Substitutions in an antibody Fv designed against a MoaD/ThiS family protein

The target was a MoaD/ThiS family protein from an Aerophobetes bacterium.

Target sequence: MPEVLVKFYAGLKEKIGKSEVAVKANNPKEAIDALKYKLGDNFSRWVLGKDGLIKDHYVFLVNEQIVNKENLNTKKLKEGDILHIFPPIAGG

Starting Fv, numbered sequentially along each chain: VH: QVQLQQPGAEVVKPGASVRLSCKASGYTFLVNTFNWVKQRPGQGLEWIGNIIVVTGIINHNEKFKSKATLTADTSSSTAYMQLSSLTSDDSAVYYCARNEYLETKFDYWGQGTTLTVSS VL: DVQMTQSPASLSVSVGETVTITCRASENINKNVAWYQQKQGKSPQLLVYAADKLEAGVPSRFSGSGSGTQYSLKINSLQSEDFGSYYCQHDDGKPTTFGSGTKLEIK

In silico complex, binder last:
């Protein structure tokens, strides 16, 4: 599995306590699952709803490219890719 | 390091429009929010508005909402501000400045474009 | 919109003196204040953010303080390179507001 760097922005940075974390994952959905395991409830509480699905209005980039929520499990990751996670603007 | 490059000067006639540019380098373009700031000679700083590139959301100072149009072009890593219906009151230095996404600090500034509106 | 009342408008001081510049917000802004220095003919540069956090590379003679509606920038042991204009700014993810500026003139 490729190693990718996950970067957090805005309030998510503060909640996680780190600006970035490395994980091994084949796609962004697996990266999110790895983050849930590695960082626990502080990550899950802010990013995932009670149904285990990603909360509304989160934005994801792989390198320079936006990845829609419905494509998180199909977008292939490569070694050294950067997954950017942007929490929603206002109203949290 | 983020670098913001602006043209040094623009001279335009009253009633025209002008598009000012802010070319960014040294950071992923989509993570930036670009702010535009006006400064007339001998006067203070006035925020015009911003564009949050990753979302495309634009915020304006209400004073400038009909004057300034903000855009960003990811393929050229350039933010733009178009100023319309120019008058002598629009003669000023215009800075672009960036903050990361929703951070509150403007940590990188362009060198400014001096706009002169004269007949 | 939040109004930022900055004082003094100008100040003439000597090298080695200590200077305090103040900003008053029209409402509680929860330390969402930044301070910028602008030297003659140059773009502004960030000094302090979040009311009291010094930006990397800024000399330690600069410091920020305050809470609620009252904020200050302090310059200890003023140097000749510190002359110019200083601006406070409110920015909490809404339309931002700059103070009117303080022109610092070195004797």
């Amino acid at each position: 599995m490729p190693e990718v760097l996950v970067k957090f922005y805005a309030g998510l940075k503060e909640k996680i306590g780190k600006s970035e974390v490395a994980v091994k994952a084949n796609n962004p959905k697996e990266a999110i699952d790895a983050l849930k395991y590695k960082l626990g409830d502080n990550f899950s509480r802010w990013v995932l709803g009670k149904d285990g699905l990603i909360k509304d209005h989160y934005v994801f980039l792989v390198n320079e490219q936006i990845v829609n929520k419905e494509n998180l499990n199909t977008k292939k990751l490569k070694e050294g890719d950067i997954l950017h996670i942007f929490p929603p603007i206002a109203g949290g | 390091q983020v670098q913001l490059q602006q043209p040094g000067a623009e001279v335009v006639k009253p009633g025209a429009s002008v598009r000012l540019s802010c070319k960014a380098s040294g950071y992923t373009f989509l993570v930036n929010t670009f702010n535009w700031v006006k400064q007339r000679p001998g006067q203070g700083l006035e925020w015009i508005g911003n564009i949050i590139v990753v979302t495309g959301i634009i915020n304006h100072n209400e004073k400038f909402k009909s004057k300034a149009t903000l855009t960003a072009d990811t393929s050229s890593s350039t933010a733009y501000m178009q100023l319309s219906s120019l008058t002598s009151d629009d003669s000023a230095v215009y800075y672009c400045a960036r903050n990361e996404y929703l951070e509150t600090k403007f940590d990188y500034w362009g060198q400014g474009t001096t706009l002169t509106v004269s007949s | 919109d939040v109004q930022m009342t900055q004082s003094p408008a100008s100040l003439s001081v000597s090298v080695g003196e200590t200077v305090t510049i103040t900003c008053r917000a029209s409402e509680n802004i929860n330390k969402n204040v930044a301070w910028y220095q602008q030297k003659q003919g140059k773009s502004p540069q960030l000094l302090v953010y979040a009311a009291d956090k010094l930006e990397a590379g800024v000399p330690s003679r600069f410091s920020g303080s305050g809470s609620g509606t009252q904020y200050s920038l302090k310059i200890n042991s003023l140097q000749s390179e510190d002359f110019g204009s200083y601006y406070c700014q409110h920015d909490d993810g809404k339309p931002t507001t700059f103070g009117s500026g303080t022109k610092l003139e070195i004797k």

All structures and binding outcomes below were predicted by a model, not measured.

The first variant, VH lysine 105 to tyrosine with VL glycine 93 to asparagine, was predicted to be strongly damaging relative to the starting design, which remained the reference. Neither position had a persistent target contact before or after. VH Tyr101 lost its packing against target Ala10, suggesting an indirect effect that could not be assigned to either substitution.

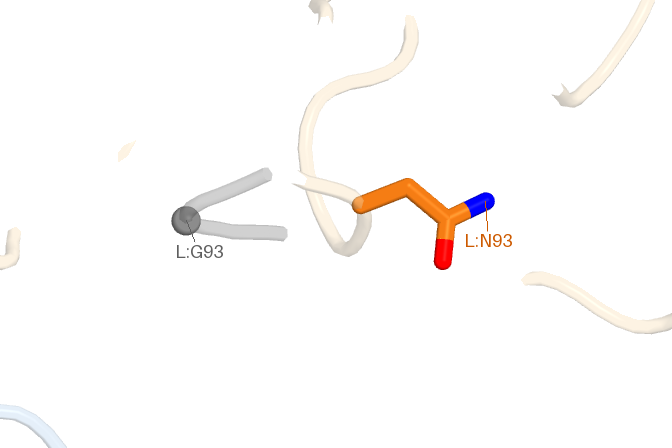
VL glycine 93 to asparagine, with the old binder superposed on the new pose (old side chain gray, new orange; target residues, blue in close-ups, are too distant to appear). These views use one predicted model apiece and draw its polar contacts as dashes; some don't hold up in repeat predictions, and the text doesn't count them.

Changing VH leucine 102 to tyrosine was predicted to destabilize the complex greatly. The leucine, in CDR-H3, had rested against target Ala10 and Ile89, whereas the variant could not be placed reliably on the target. This nonpolar site may have lacked room for a rigid ring tipped with a hydroxyl.

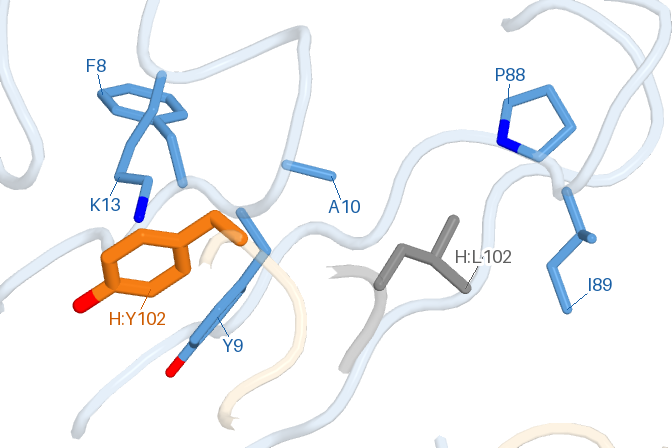
VH leucine 102 to tyrosine, superposed on the earlier pose, near target Tyr9, Ala10, Lys13 and Ile89.

For VH lysine 105 to tyrosine with VL lysine 94 to tyrosine, the predicted effect was negative. Neither the old nor the new residues engaged the target consistently, and VH Tyr101 again parted from target Ala10. The recurrence pointed to the shared VH Tyr105, although it was never tested alone.

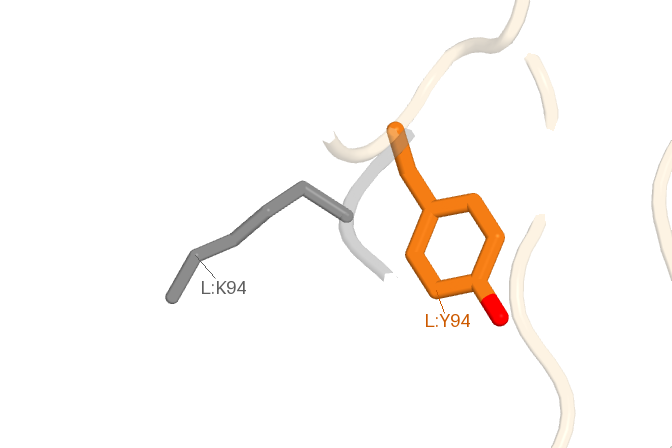
VL lysine 94 to tyrosine, with no target residue near enough to show.

A variant combining VH threonine 28 to glycine, leucine 30 to phenylalanine and valine 31 to threonine was much less likely to bind, by the model. In the reference CDR-H1, Thr28 had touched target Glu64, Leu30 target Leu61, and Val31 target Tyr9 and Phe86. No dependable binding mode remained. A looser backbone, extra bulk or a hydroxyl facing the aromatic rings could each have contributed.

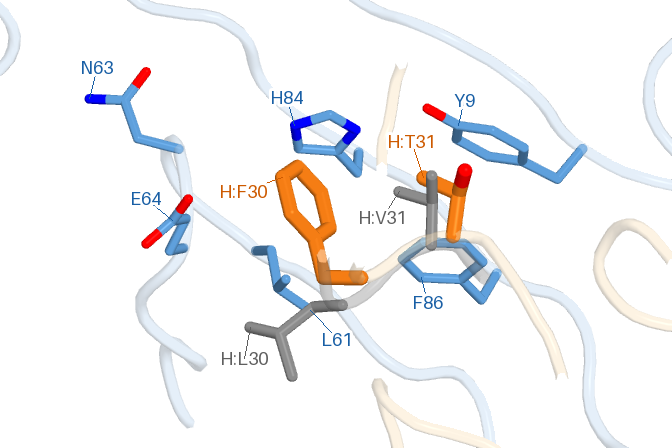
VH leucine 30 to phenylalanine and valine 31 to threonine, near target Tyr9, Leu61, Glu64 and Phe86.

VH tyrosine 101 to histidine with VH leucine 102 to tyrosine was predicted to be severely damaging. VH Tyr101 had packed against target Ala10 and Phe86 and hydrogen-bonded to the backbone of target Pro87, but the variant's position was uncertain. Because VH Tyr102 had been highly unfavorable alone, the cost of the smaller, more polar histidine could not be judged.

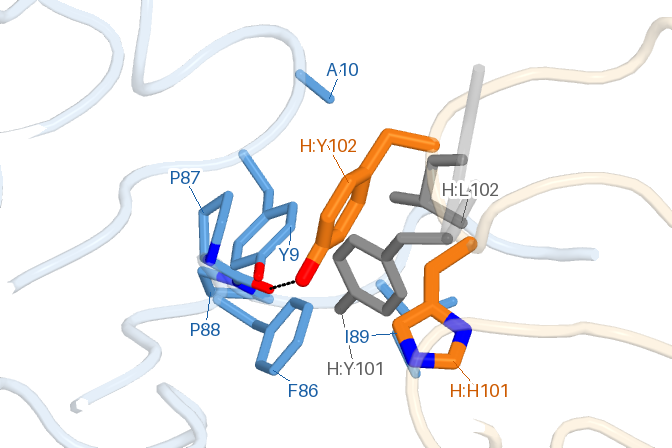
VH tyrosine 101 to histidine and leucine 102 to tyrosine, near target Ala10, Phe86, Pro87 and Ile89.

The substitution of VH valine 54 to phenylalanine had a large negative predicted effect. The valine, in CDR-H2, had lain against target Phe86; with phenylalanine, no well-defined complex emerged. Both side chains are hydrophobic, so size or shape was the likelier obstacle.

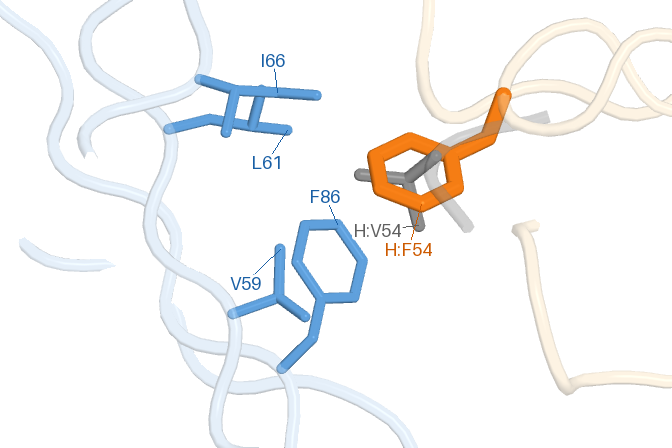
VH valine 54 to phenylalanine, near target Val59, Leu61, Ile66 and Phe86.

VH glutamate 103 to aspartate with VL lysine 94 to tyrosine was predicted to be advantageous, and this variant became the reference. The glutamate had formed a salt bridge with target Lys13 while lying close to the like-charged target Glu14. Aspartate, one methylene shorter, kept the bridge without that close approach, plausibly easing repulsion. VH Tyr101 also gained contact with target Tyr9. VL Tyr94 had no persistent target contact, but a contribution from it could not be excluded.

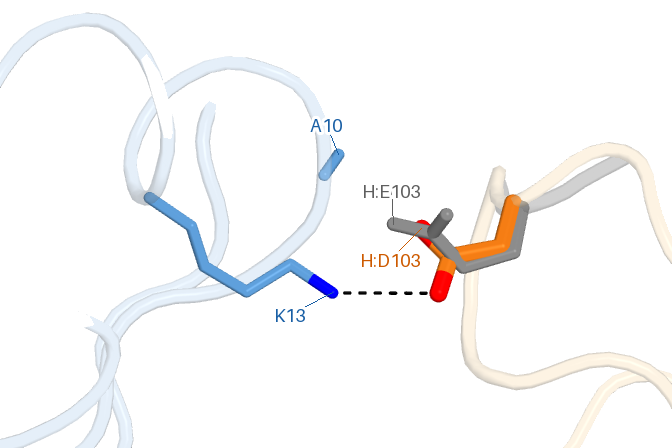
VH glutamate 103 to aspartate, near target Ala10 and Lys13.

Together, VH phenylalanine 29 to tyrosine, valine 54 to phenylalanine and tyrosine 101 to valine were predicted to destabilize the complex markedly. In the reference, VH Phe29 had only grazed target Glu64, VH Val54 had met target Ile66 and Phe86, and VH Tyr101 had spanned target Tyr9, Ala10, Phe86 and Pro87. The variant had no reliable placement. Valine lacks tyrosine's ring and hydroxyl, although VH Phe54 alone might have accounted for the result.

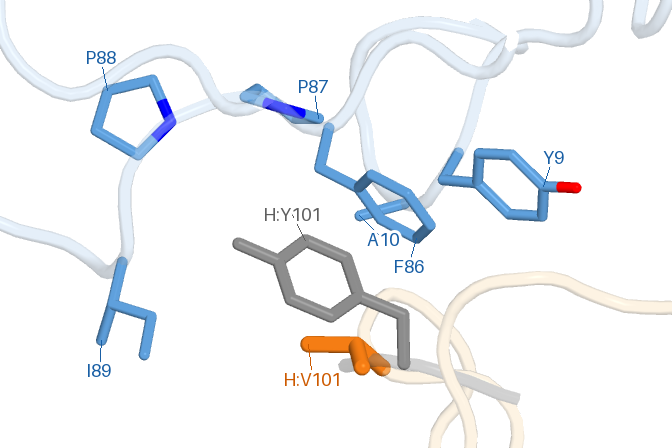
VH tyrosine 101 to valine, superposed on the earlier pose, near target Tyr9, Ala10, Phe86 and Pro87.

With VH phenylalanine 34 to methionine, aspartate 103 to glutamate and threonine 104 to histidine, the predicted effect was strongly negative. The restored glutamate still paired with target Lys13, and VH positions 34 and 104 remained without lasting target contacts. VH Tyr101 gained target Ile89 but lost target Tyr9 and Ala10. This suggested a shift of CDR-H3, without identifying the substitution responsible.

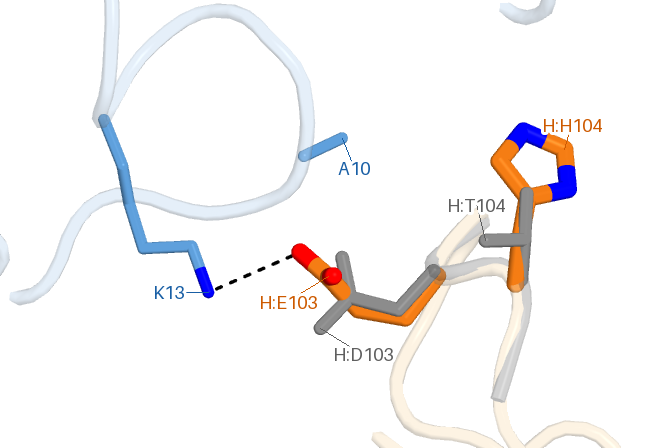
VH aspartate 103 to glutamate and threonine 104 to histidine, near target Ala10 and Lys13.

The combination of VH threonine 55 to leucine, VL valine 33 to leucine and VL proline 95 to threonine was predicted to stabilize the complex, and all three entered the reference. VH Leu55 lay against target Ile89 as the threonine had, offering it a larger, wholly nonpolar partner. Neither VL position engaged the target steadily before or after, but the neighboring VL Tyr94 now also reached target Ile89. Better enclosure of that isoleucine may have explained the gain, although no substitution was isolated.

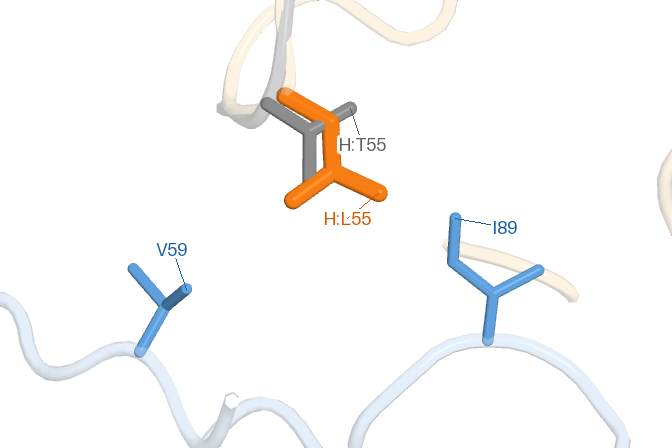
VH threonine 55 to leucine, near target Val59 and Ile89.

A variant carrying VH leucine 30 to tyrosine, tyrosine 101 to histidine and leucine 102 to methionine was far less likely to bind, by the model. VH Leu30 had contacted target Leu61; VH Tyr101, target Tyr9, Phe86 and Pro87; and VH Leu102, target Ala10 and Ile89. No trustworthy arrangement was found afterward, perhaps because three fitted side chains changed shape at once.

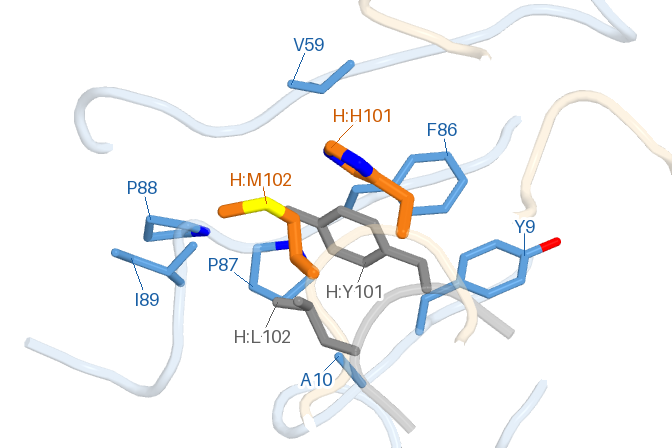
VH tyrosine 101 to histidine and leucine 102 to methionine, near target Tyr9, Ala10, Phe86 and Ile89.

VH valine 31 to tyrosine with VL tyrosine 94 to tryptophan was predicted to be highly damaging. VH Val31 had sat against target Tyr9 and Phe86, and VL Tyr94 against target Ile89. The variant's contacts could not be established, and either enlargement might have crowded the interface.

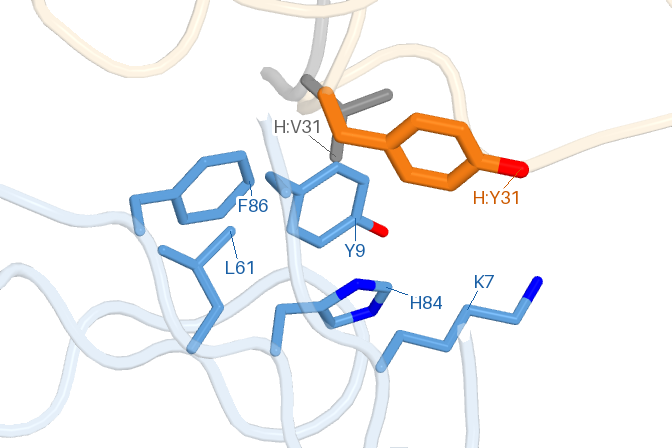
VH valine 31 to tyrosine, near target Tyr9, Leu61, His84 and Phe86.

For VH tyrosine 27 to serine with VH tyrosine 101 to leucine, the predicted effect was large and negative. VH Tyr27 had merely brushed target Lys7, whereas VH Tyr101 had supplied aromatic packing and the hydrogen bond to target Pro87. Losing those interactions seemed the likelier reason that no clear binding mode survived, though serine might also have disturbed CDR-H1.

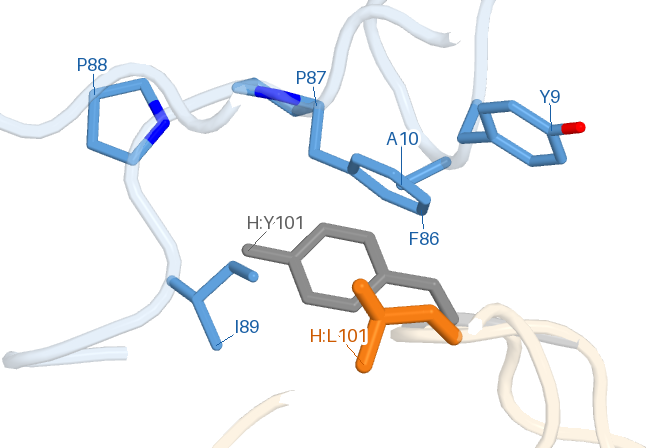
VH tyrosine 101 to leucine, near target Tyr9, Phe86 and Pro87.

Changing VH valine 31 to alanine had a positive predicted effect, and the substitution was carried forward. Alanine preserved the contacts with target Tyr9 and Phe86, so no new partner explained the gain. A lone methyl group may have fitted against the two rings more easily than branched valine.

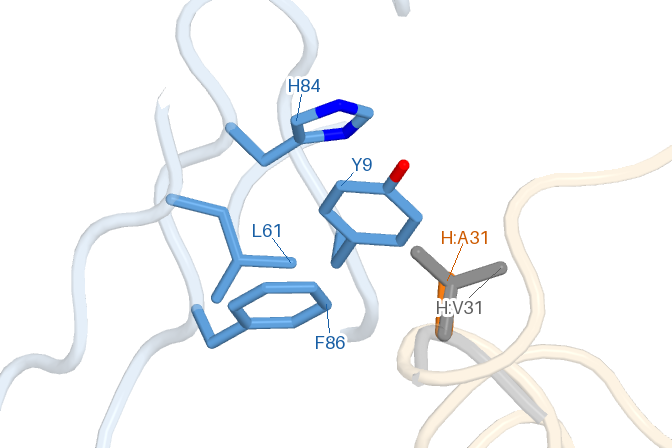
VH valine 31 to alanine, near target Tyr9, Leu61, His84 and Phe86.

VH tyrosine 27 to leucine with VH leucine 30 to arginine was predicted to be tolerated, with little net change, and was not retained. VH position 27 exchanged marginal contacts with target Lys7 and Tyr9 for one with target Glu64. VH Arg30 kept target Leu61, reached target Ile66 and made backbone-involving hydrogen bonds with target Glu64. That glutamate also gained packing from VH Thr28 and a hydrogen bond from the VH Phe29 backbone. The cost of desolvating and ordering these groups may have offset the added contacts.

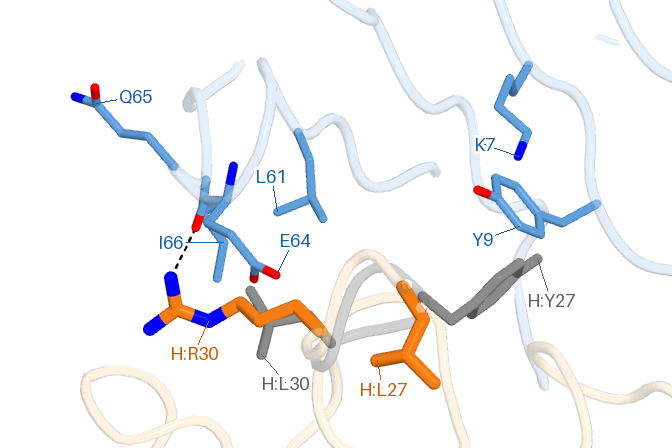
VH leucine 30 to arginine and tyrosine 27 to leucine, near target Lys7, Leu61, Glu64 and Ile66.

The best design was therefore the alanine variant, which differed from the start by VH Ala31, Leu55 and Asp103 and VL Leu33, Tyr94 and Thr95. By the model, it was far more likely to bind than the starting Fv, and its interface was predicted with confidence.

Final Fv: VH: QVQLQQPGAEVVKPGASVRLSCKASGYTFLANTFNWVKQRPGQGLEWIGNIIVVLGIINHNEKFKSKATLTADTSSSTAYMQLSSLTSDDSAVYYCARNEYLDTKFDYWGQGTTLTVSS VL: DVQMTQSPASLSVSVGETVTITCRASENINKNLAWYQQKQGKSPQLLVYAADKLEAGVPSRFSGSGSGTQYSLKINSLQSEDFGSYYCQHDDGYTTTFGSGTKLEIK

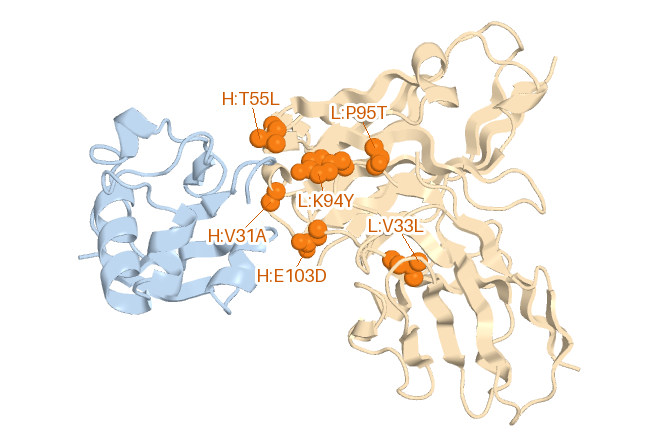
The final complex, with the target pale blue, the Fv pale orange and side chains differing from the start as orange spheres.

Overall, the predictions favor a closely fitted, largely nonpolar surface over target Tyr9, Phe86 and Ile89. At its center they favor tyrosine at VH 101, with a ring for target Tyr9 and Phe86 and a hydrogen bond to the target Pro87 backbone; every variant replacing it fared much worse, though always alongside other substitutions. Small side chains are preferred beside target Phe86, namely alanine at VH 31 and valine at VH 54. The favored design surrounds target Ile89 with VH Leu55, VH Leu102 and VL Tyr94, and meets target Leu61 with VH Leu30, where arginine also appears acceptable. Target Lys13 is matched by acidic residues at VH 100 and 103, with the shorter aspartate apparently preferable at 103, near target Glu14. The predictions argue against bulky aromatics at VH 54 and 102 and, less certainly because those substitutions came only in combinations, at VH 30, 31 and 105.